# Side-chain replacements in a minibinder against a Pseudomonas protein

The target is a phage ABA sandwich domain-containing protein from Pseudomonas.

Target sequence: MTDNELLQLSAKAMGFELEYRRGSDAFYYDDPDSGREQWQPLSDEGQAVRVAVELQLSILWFTNLQYVMVERGGFGENIGWTDDADRGSALCRAITVVAAQIGSTLP

Starting binder sequence: SKQREAVEKLLEWAEENVSELDYLLAVELGIYLLSGEITQEEFIRFLYFVNPELQEKFIELMQ

A model of the two together, with the target as the first chain:
Amino acid sequence: MTDNELLQLSAKAMGFELEYRRGSDAFYYDDPDSGREQWQPLSDEGQAVRVAVELQLSILWFTNLQYVMVERGGFGENIGWTDDADRGSALCRAITVVAAQIGSTLP
Amino acid sequence: SKQREAVEKLLEWAEENVSELDYLLAVELGIYLLSGEITQEEFIRFLYFVNPELQEKFIELMQ
């Protein structure tokens, strides 16, 4: 899946409607608390954690191997890192991929 | 136990039959299972996300 597909399908899993804006080349959604903001769970750890909470995703760390697994039921993804500074983005990506897998099964 | 024996046989098989990364992930999952940190149902499911052949082999070994 492309990053744009991941963003669209993860938002679908969350029940968010996205607006694409050409000027920023980004997707936006309406957050009931903070208003209109960019949908970026691939890089925004706060958004990714909210996704994991709402979808009740399990997170399993293979710290010695520098991999993280995110899963729920028949959905799952492993993402590795080489630099420990990238652990956050690896988790964000794993969460977003699994959310997109869930979103892809919705009408 | 049957579970411990099946995990040990799975890892012996995996060392010769899957990639080094898949083998090492299976070792870590086996530790989680035998320490009680995950259930057997979770272990079976997680093996698939590492490598479907690991799941198939473990199910065979548990019969």

Nothing here has been tested at the bench: all structures and effects on binding are computed predictions.

## Helix 3 and the strands around target E71

Applied to the starting design, F46→K is predicted to favor binding strongly. On binder helix 3, F46 rests against the target's L60, M69 and E71. Lysine keeps that packing and adds a hydrogen bond to target S58 and a salt bridge with E71. Its hydrocarbon stem and charged tip seem to suit this partly polar surface. The variant becomes the baseline, the design on which further replacements are made.

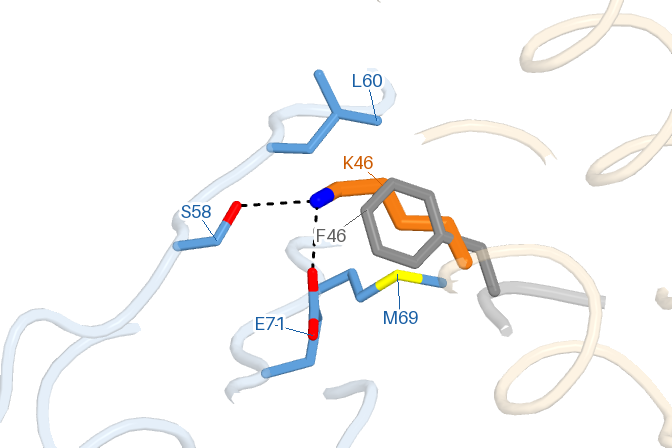
F46→K, with the old side chain in gray, the new one in orange, and target S58, L60, M69 and E71 in blue. Throughout, dashed lines are the polar contacts of just the one model drawn; a bond that most other predictions lack is treated as absent in the text.

The K46→R variant is modelled to bind far less tightly than the baseline. Arginine retains the packing and the salt bridge but loses the hydrogen bond to target S58, suggesting that positive charge alone is insufficient.

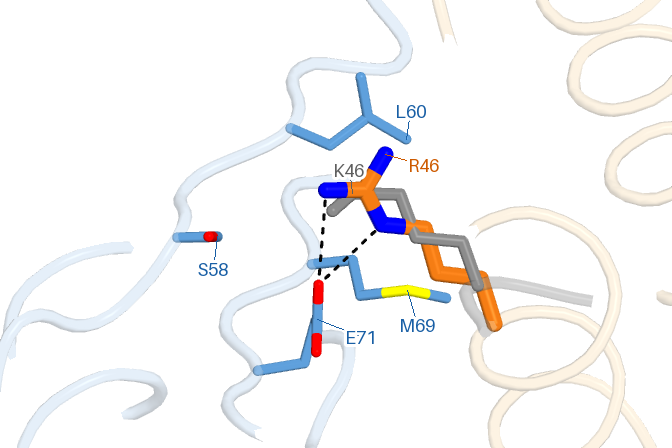
K46→R beside target S58, L60, M69 and E71.

For K46→L, the predicted effect on binding is very unfavorable. Leucine cannot form lysine's polar bonds, which may be the cause, but the variant has no reliable placement on the target from which to read contacts.

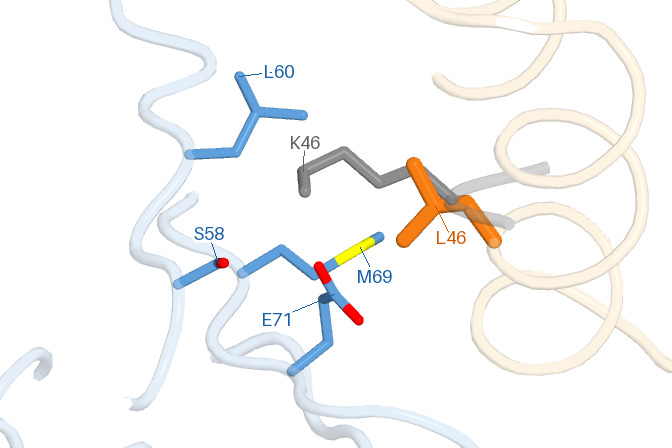
K46→L with target S58, L60, M69 and E71.

Carrying K46→Q, the binder is expected to interact much more weakly. Neutral glutamine hydrogen-bonds to target E71, but gives up the salt bridge and the contacts with S58 and L60. Lysine, the only residue tried here that is seen to bond to both S58 and E71, stays.

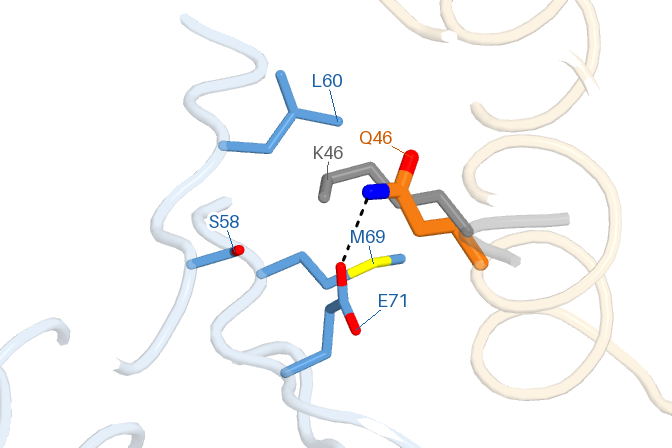
K46→Q near target S58, L60, M69 and E71.

Engineered into the baseline, R45→Y greatly loosens predicted binding. Tyrosine trades arginine's salt bridge with target E71 for hydrogen bonds to the backbone of G73 and G74, while the binder's neighboring K46 stops packing against E71. The charge pair appears to be worth more than the new bonds.

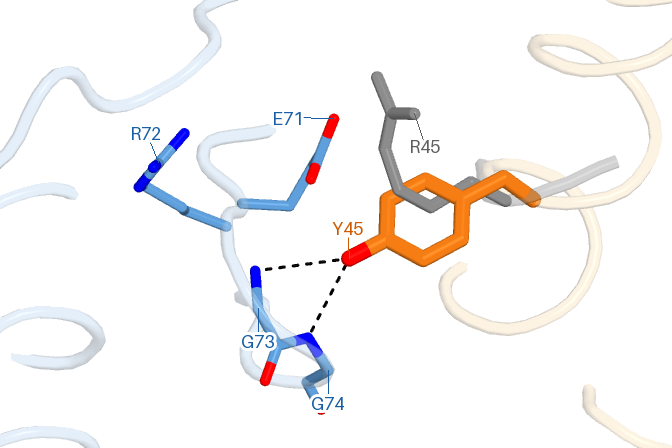
R45→Y alongside target E71, R72, G73 and G74.

## Helix 2, target F62 and the adjoining loop

Introduced into the baseline, L25→F produces a large gain in predicted binding. On binder helix 2, L25 touches the target's F62 and L65. Phenylalanine keeps both and also reaches Y67 and N78, so its broad ring probably covers surface that leucine leaves open. F25 joins K46 in the baseline.

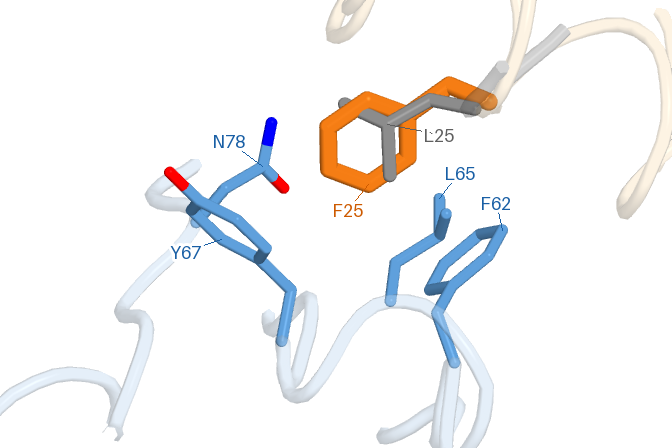
L25→F among target F62, L65, Y67 and N78.

On this baseline, E28→A is predicted to disfavor binding strongly. Glutamate lies against target F62 and L65 and hydrogen-bonds to N64 in the loop. Alanine keeps only the F62 contact, and binder F49 loses a contact with target M69. A methyl group seems too short to hold the loop and offers no polar partner.

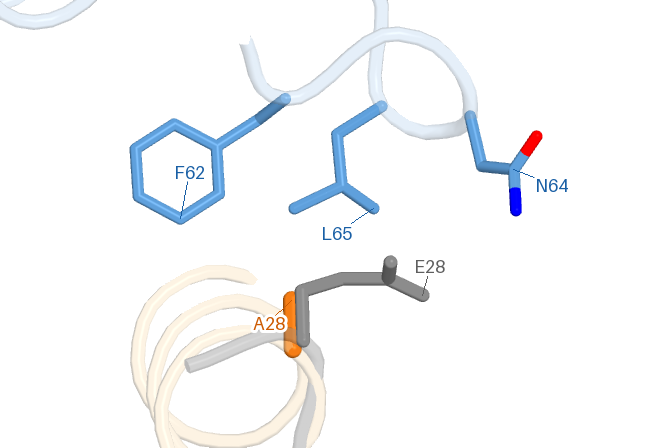
E28→A beside target F62, N64 and L65.

The I31→E variant is computed to bind more tightly than the baseline. I31 has no persistent target contact, and glutamate only grazes target N64. Nearby, however, binder E28 exchanges its hydrogen bond to the N64 side chain for bonds to the backbone of target T63 and N64, and binder L21 gains contact with target L65. The benefit may therefore be indirect. E31 is carried forward.

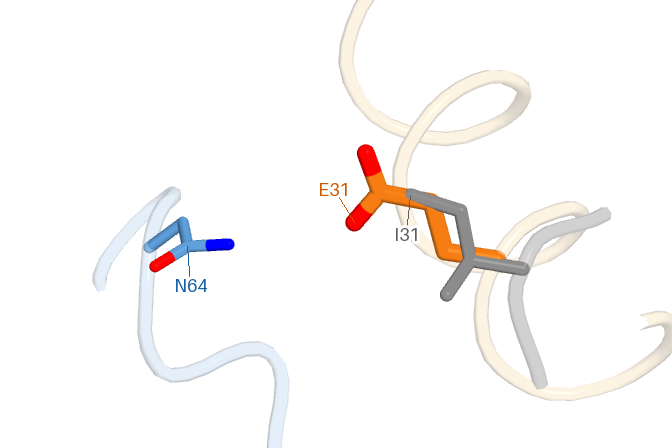
I31→E with target N64.

For L29→V, the prediction is very unfavorable. Both side chains touch target F62, but with valine, binder L21 parts from target L65 and Y67, and binder F25 from target N78. The shorter, β-branched residue may change how helix 2 sits.

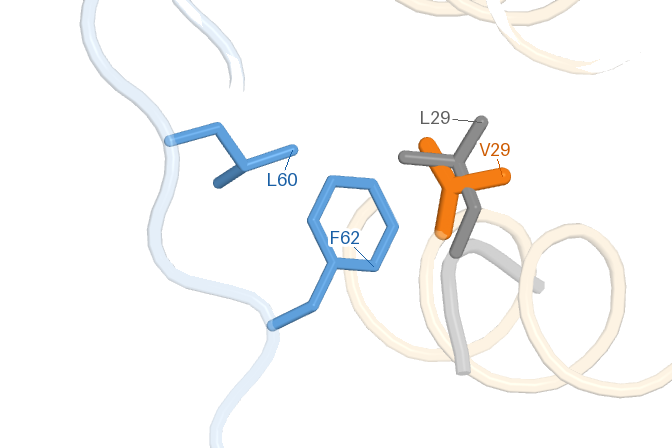
L29→V near target L60 and F62.

With E28→Y, the modelled interaction is much weaker than the baseline's. Tyrosine lies against target F62, N64 and L65 and hydrogen-bonds to N64, but lacks glutamate's bonds to the backbone of T63, N64 and L65. Binder R45 and F49 also lose packing against target E71 and M69, respectively. Together with the alanine variant, this suggests that the loop prefers a carboxylate, a good acceptor for backbone NH groups.

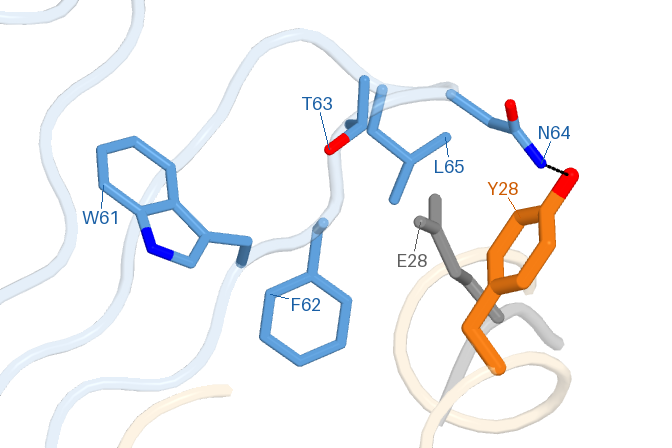
E28→Y along target W61, F62, T63, N64 and L65.

## The target's glycine-rich stretch and hydrophobic patch

Built into the baseline, F49→N loosens predicted binding. On helix 3, F49 spreads over target M69, E71, G74, F75 and G76, and its backbone hydrogen-bonds to N78. Asparagine makes its own bond to N78 but leaves G74 and F75, and binder E28 loses some of its bonds to the loop. The small amide apparently cannot stand in for the ring.

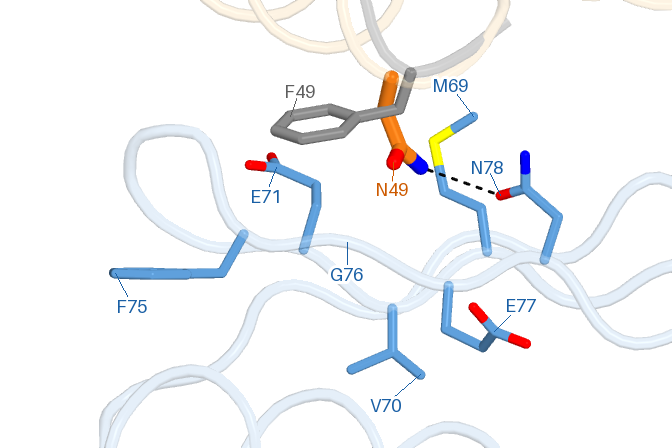
F49→N with target residues including M69, E71, F75, G76 and N78.

On helix 2, L21→W produces a loss in predicted binding. Tryptophan touches target L65 and Y67 just as leucine does, so the added bulk finds no new partner. The contacts do not explain the loss.

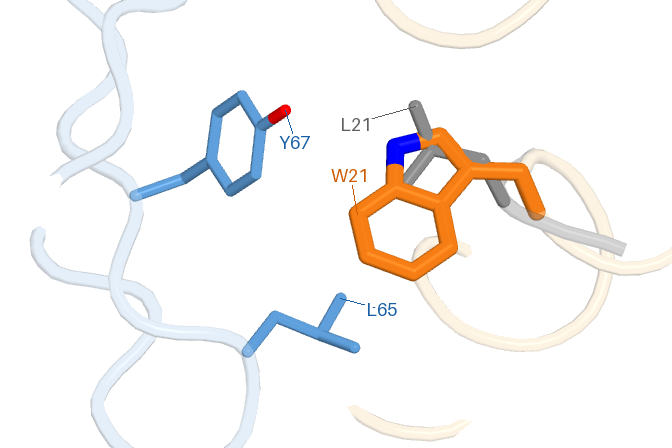
L21→W beside target L65 and Y67.

Applied to the baseline, L29→Y is expected to disfavor binding strongly. Leucine sits against target F62, whereas the tyrosine complex is too uncertain to interpret. Since the smaller valine also fares poorly, this position may require a close match in shape.

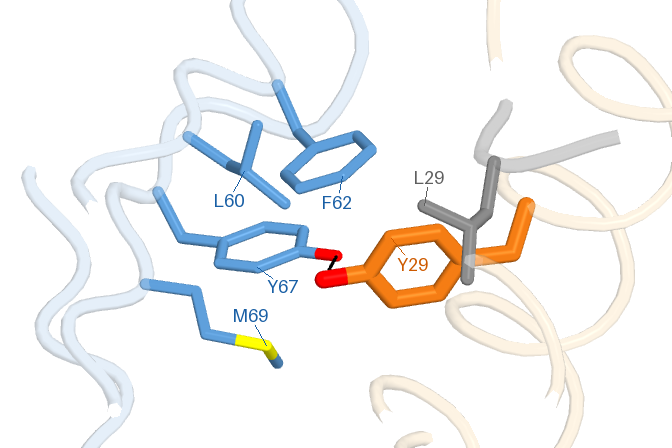
L29→Y with target L60, F62, Y67 and M69.

The L21→I variant is predicted to bind about as tightly as the baseline. Isoleucine keeps target L65 but loses Y67, suggesting that the latter contact is dispensable at this position. The baseline retains L21.

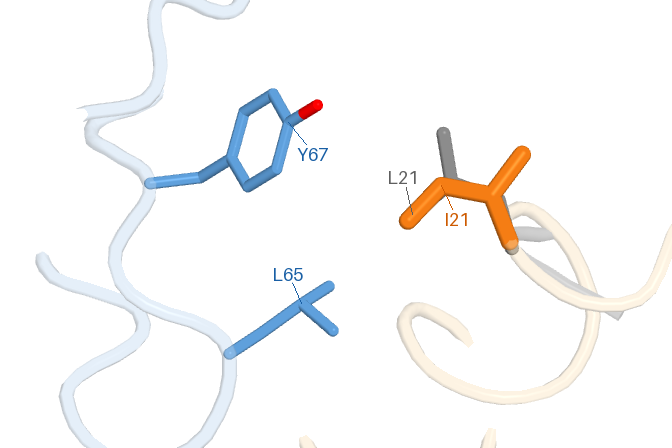
L21→I near target L65 and Y67.

For L24→V, the computed verdict on binding is very unfavorable. L24 leans on target L65 from helix 2. Valine is shorter and less suited to a helix, but without a dependable model of this complex, either explanation is conjecture.

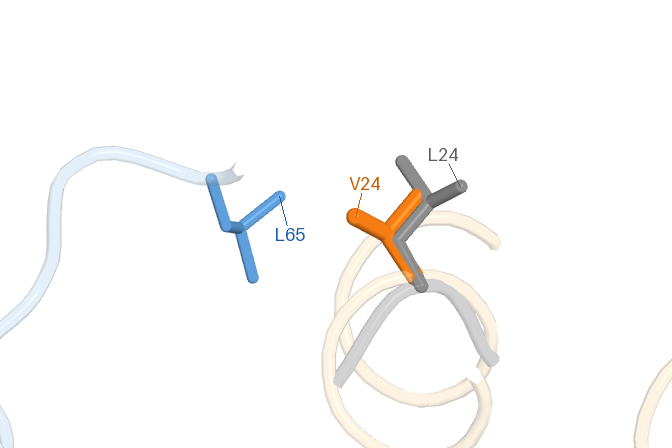
L24→V, laid onto the baseline's pose, beside target L65.

Carrying F49→V, the binder forms a weaker predicted interaction. Valine still meets target M69, E71 and G76 but loses G74, F75 and the hydrogen bond to N78. As with asparagine, binder E28 sheds bonds to the loop and L21 leaves target L65, so the disturbance seems to spread to helix 2.

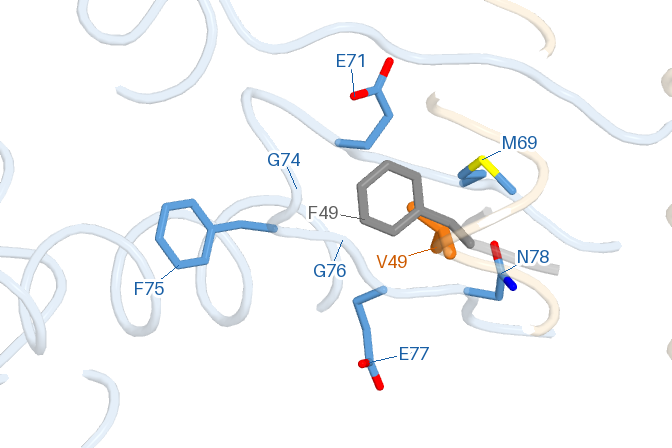
F49→V among target M69, E71, G74, F75, G76, E77 and N78.

Engineered into the baseline, F49→K sharply loosens modelled binding. Lysine hydrogen-bonds to the backbone of target G74 but forfeits the ring's packing against G74 and F75, along with the bond to N78. Unlike binder K46, it forms no salt bridge with target E71, so its charge may go uncompensated.

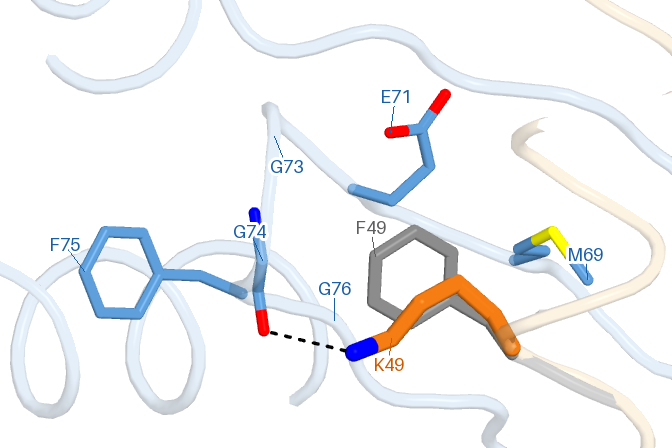
F49→K with target M69, E71, G73, G74, F75 and G76.

Introduced into the baseline, F49→L produces a large loss in predicted binding. Leucine gives up target G74, F75 and N78, and binder L21, F25 and E28 also lose contacts. Hydrophobicity alone seems unable to replace a flat ring lying over glycines. The contacts do not clearly explain why leucine fares worse than valine.

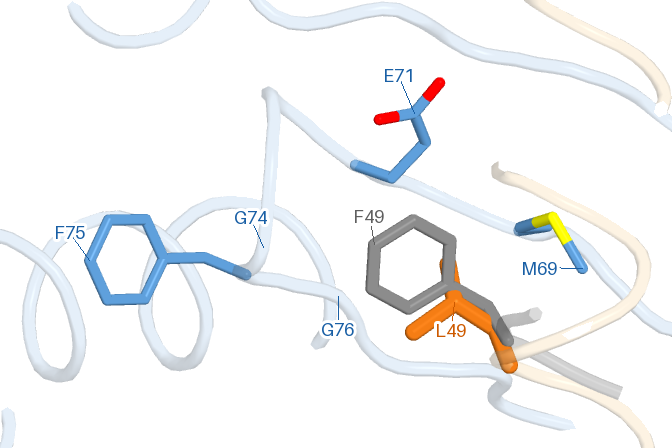
F49→L beside target M69, E71, G74, F75 and G76.

## The whole interface

The best design carries L25→F + I31→E + F46→K. It is predicted to bind far better than the starting design, and its interface is modelled with confidence.

Final binder sequence: SKQREAVEKLLEWAEENVSELDYLFAVELGEYLLSGEITQEEFIRKLYFVNPELQEKFIELMQ

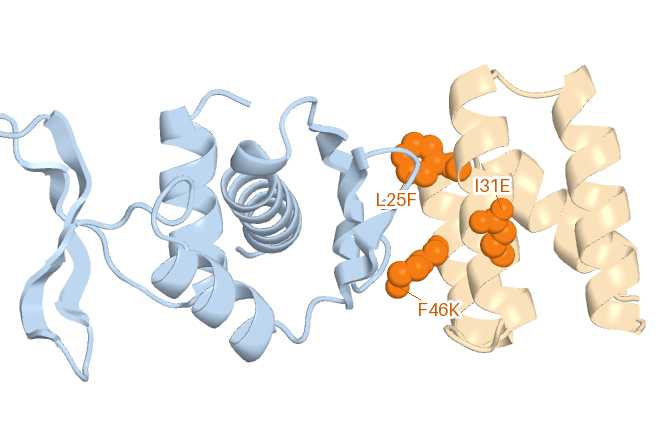
The final complex, with the target in pale blue, the binder in pale orange, and the side chains from L25→F + I31→E + F46→K as orange spheres.

On binder helix 3, the predictions favor lysine at 46 to link target S58 and E71, arginine at 45 to pair with E71, and phenylalanine at 49 to cover the target's G74 to G76 stretch.

On helix 2, they favor phenylalanine at 25 and leucines at 24 and 29 against the patch around target F62 and L65, with leucine or isoleucine at 21. Glutamate is preferred at 28, where it bonds to the loop backbone, and at 31, where it may help indirectly. Binder Y32 touches target L60 and bonds to the W61 backbone, but no variant tests it.

The predictions argue against removing the charges at 28, 45 or 46, putting arginine at 46, shortening 24 or 29 to valine, placing bulky aromatics at 21 or 29, and exchanging the ring at 49 for an aliphatic or polar side chain.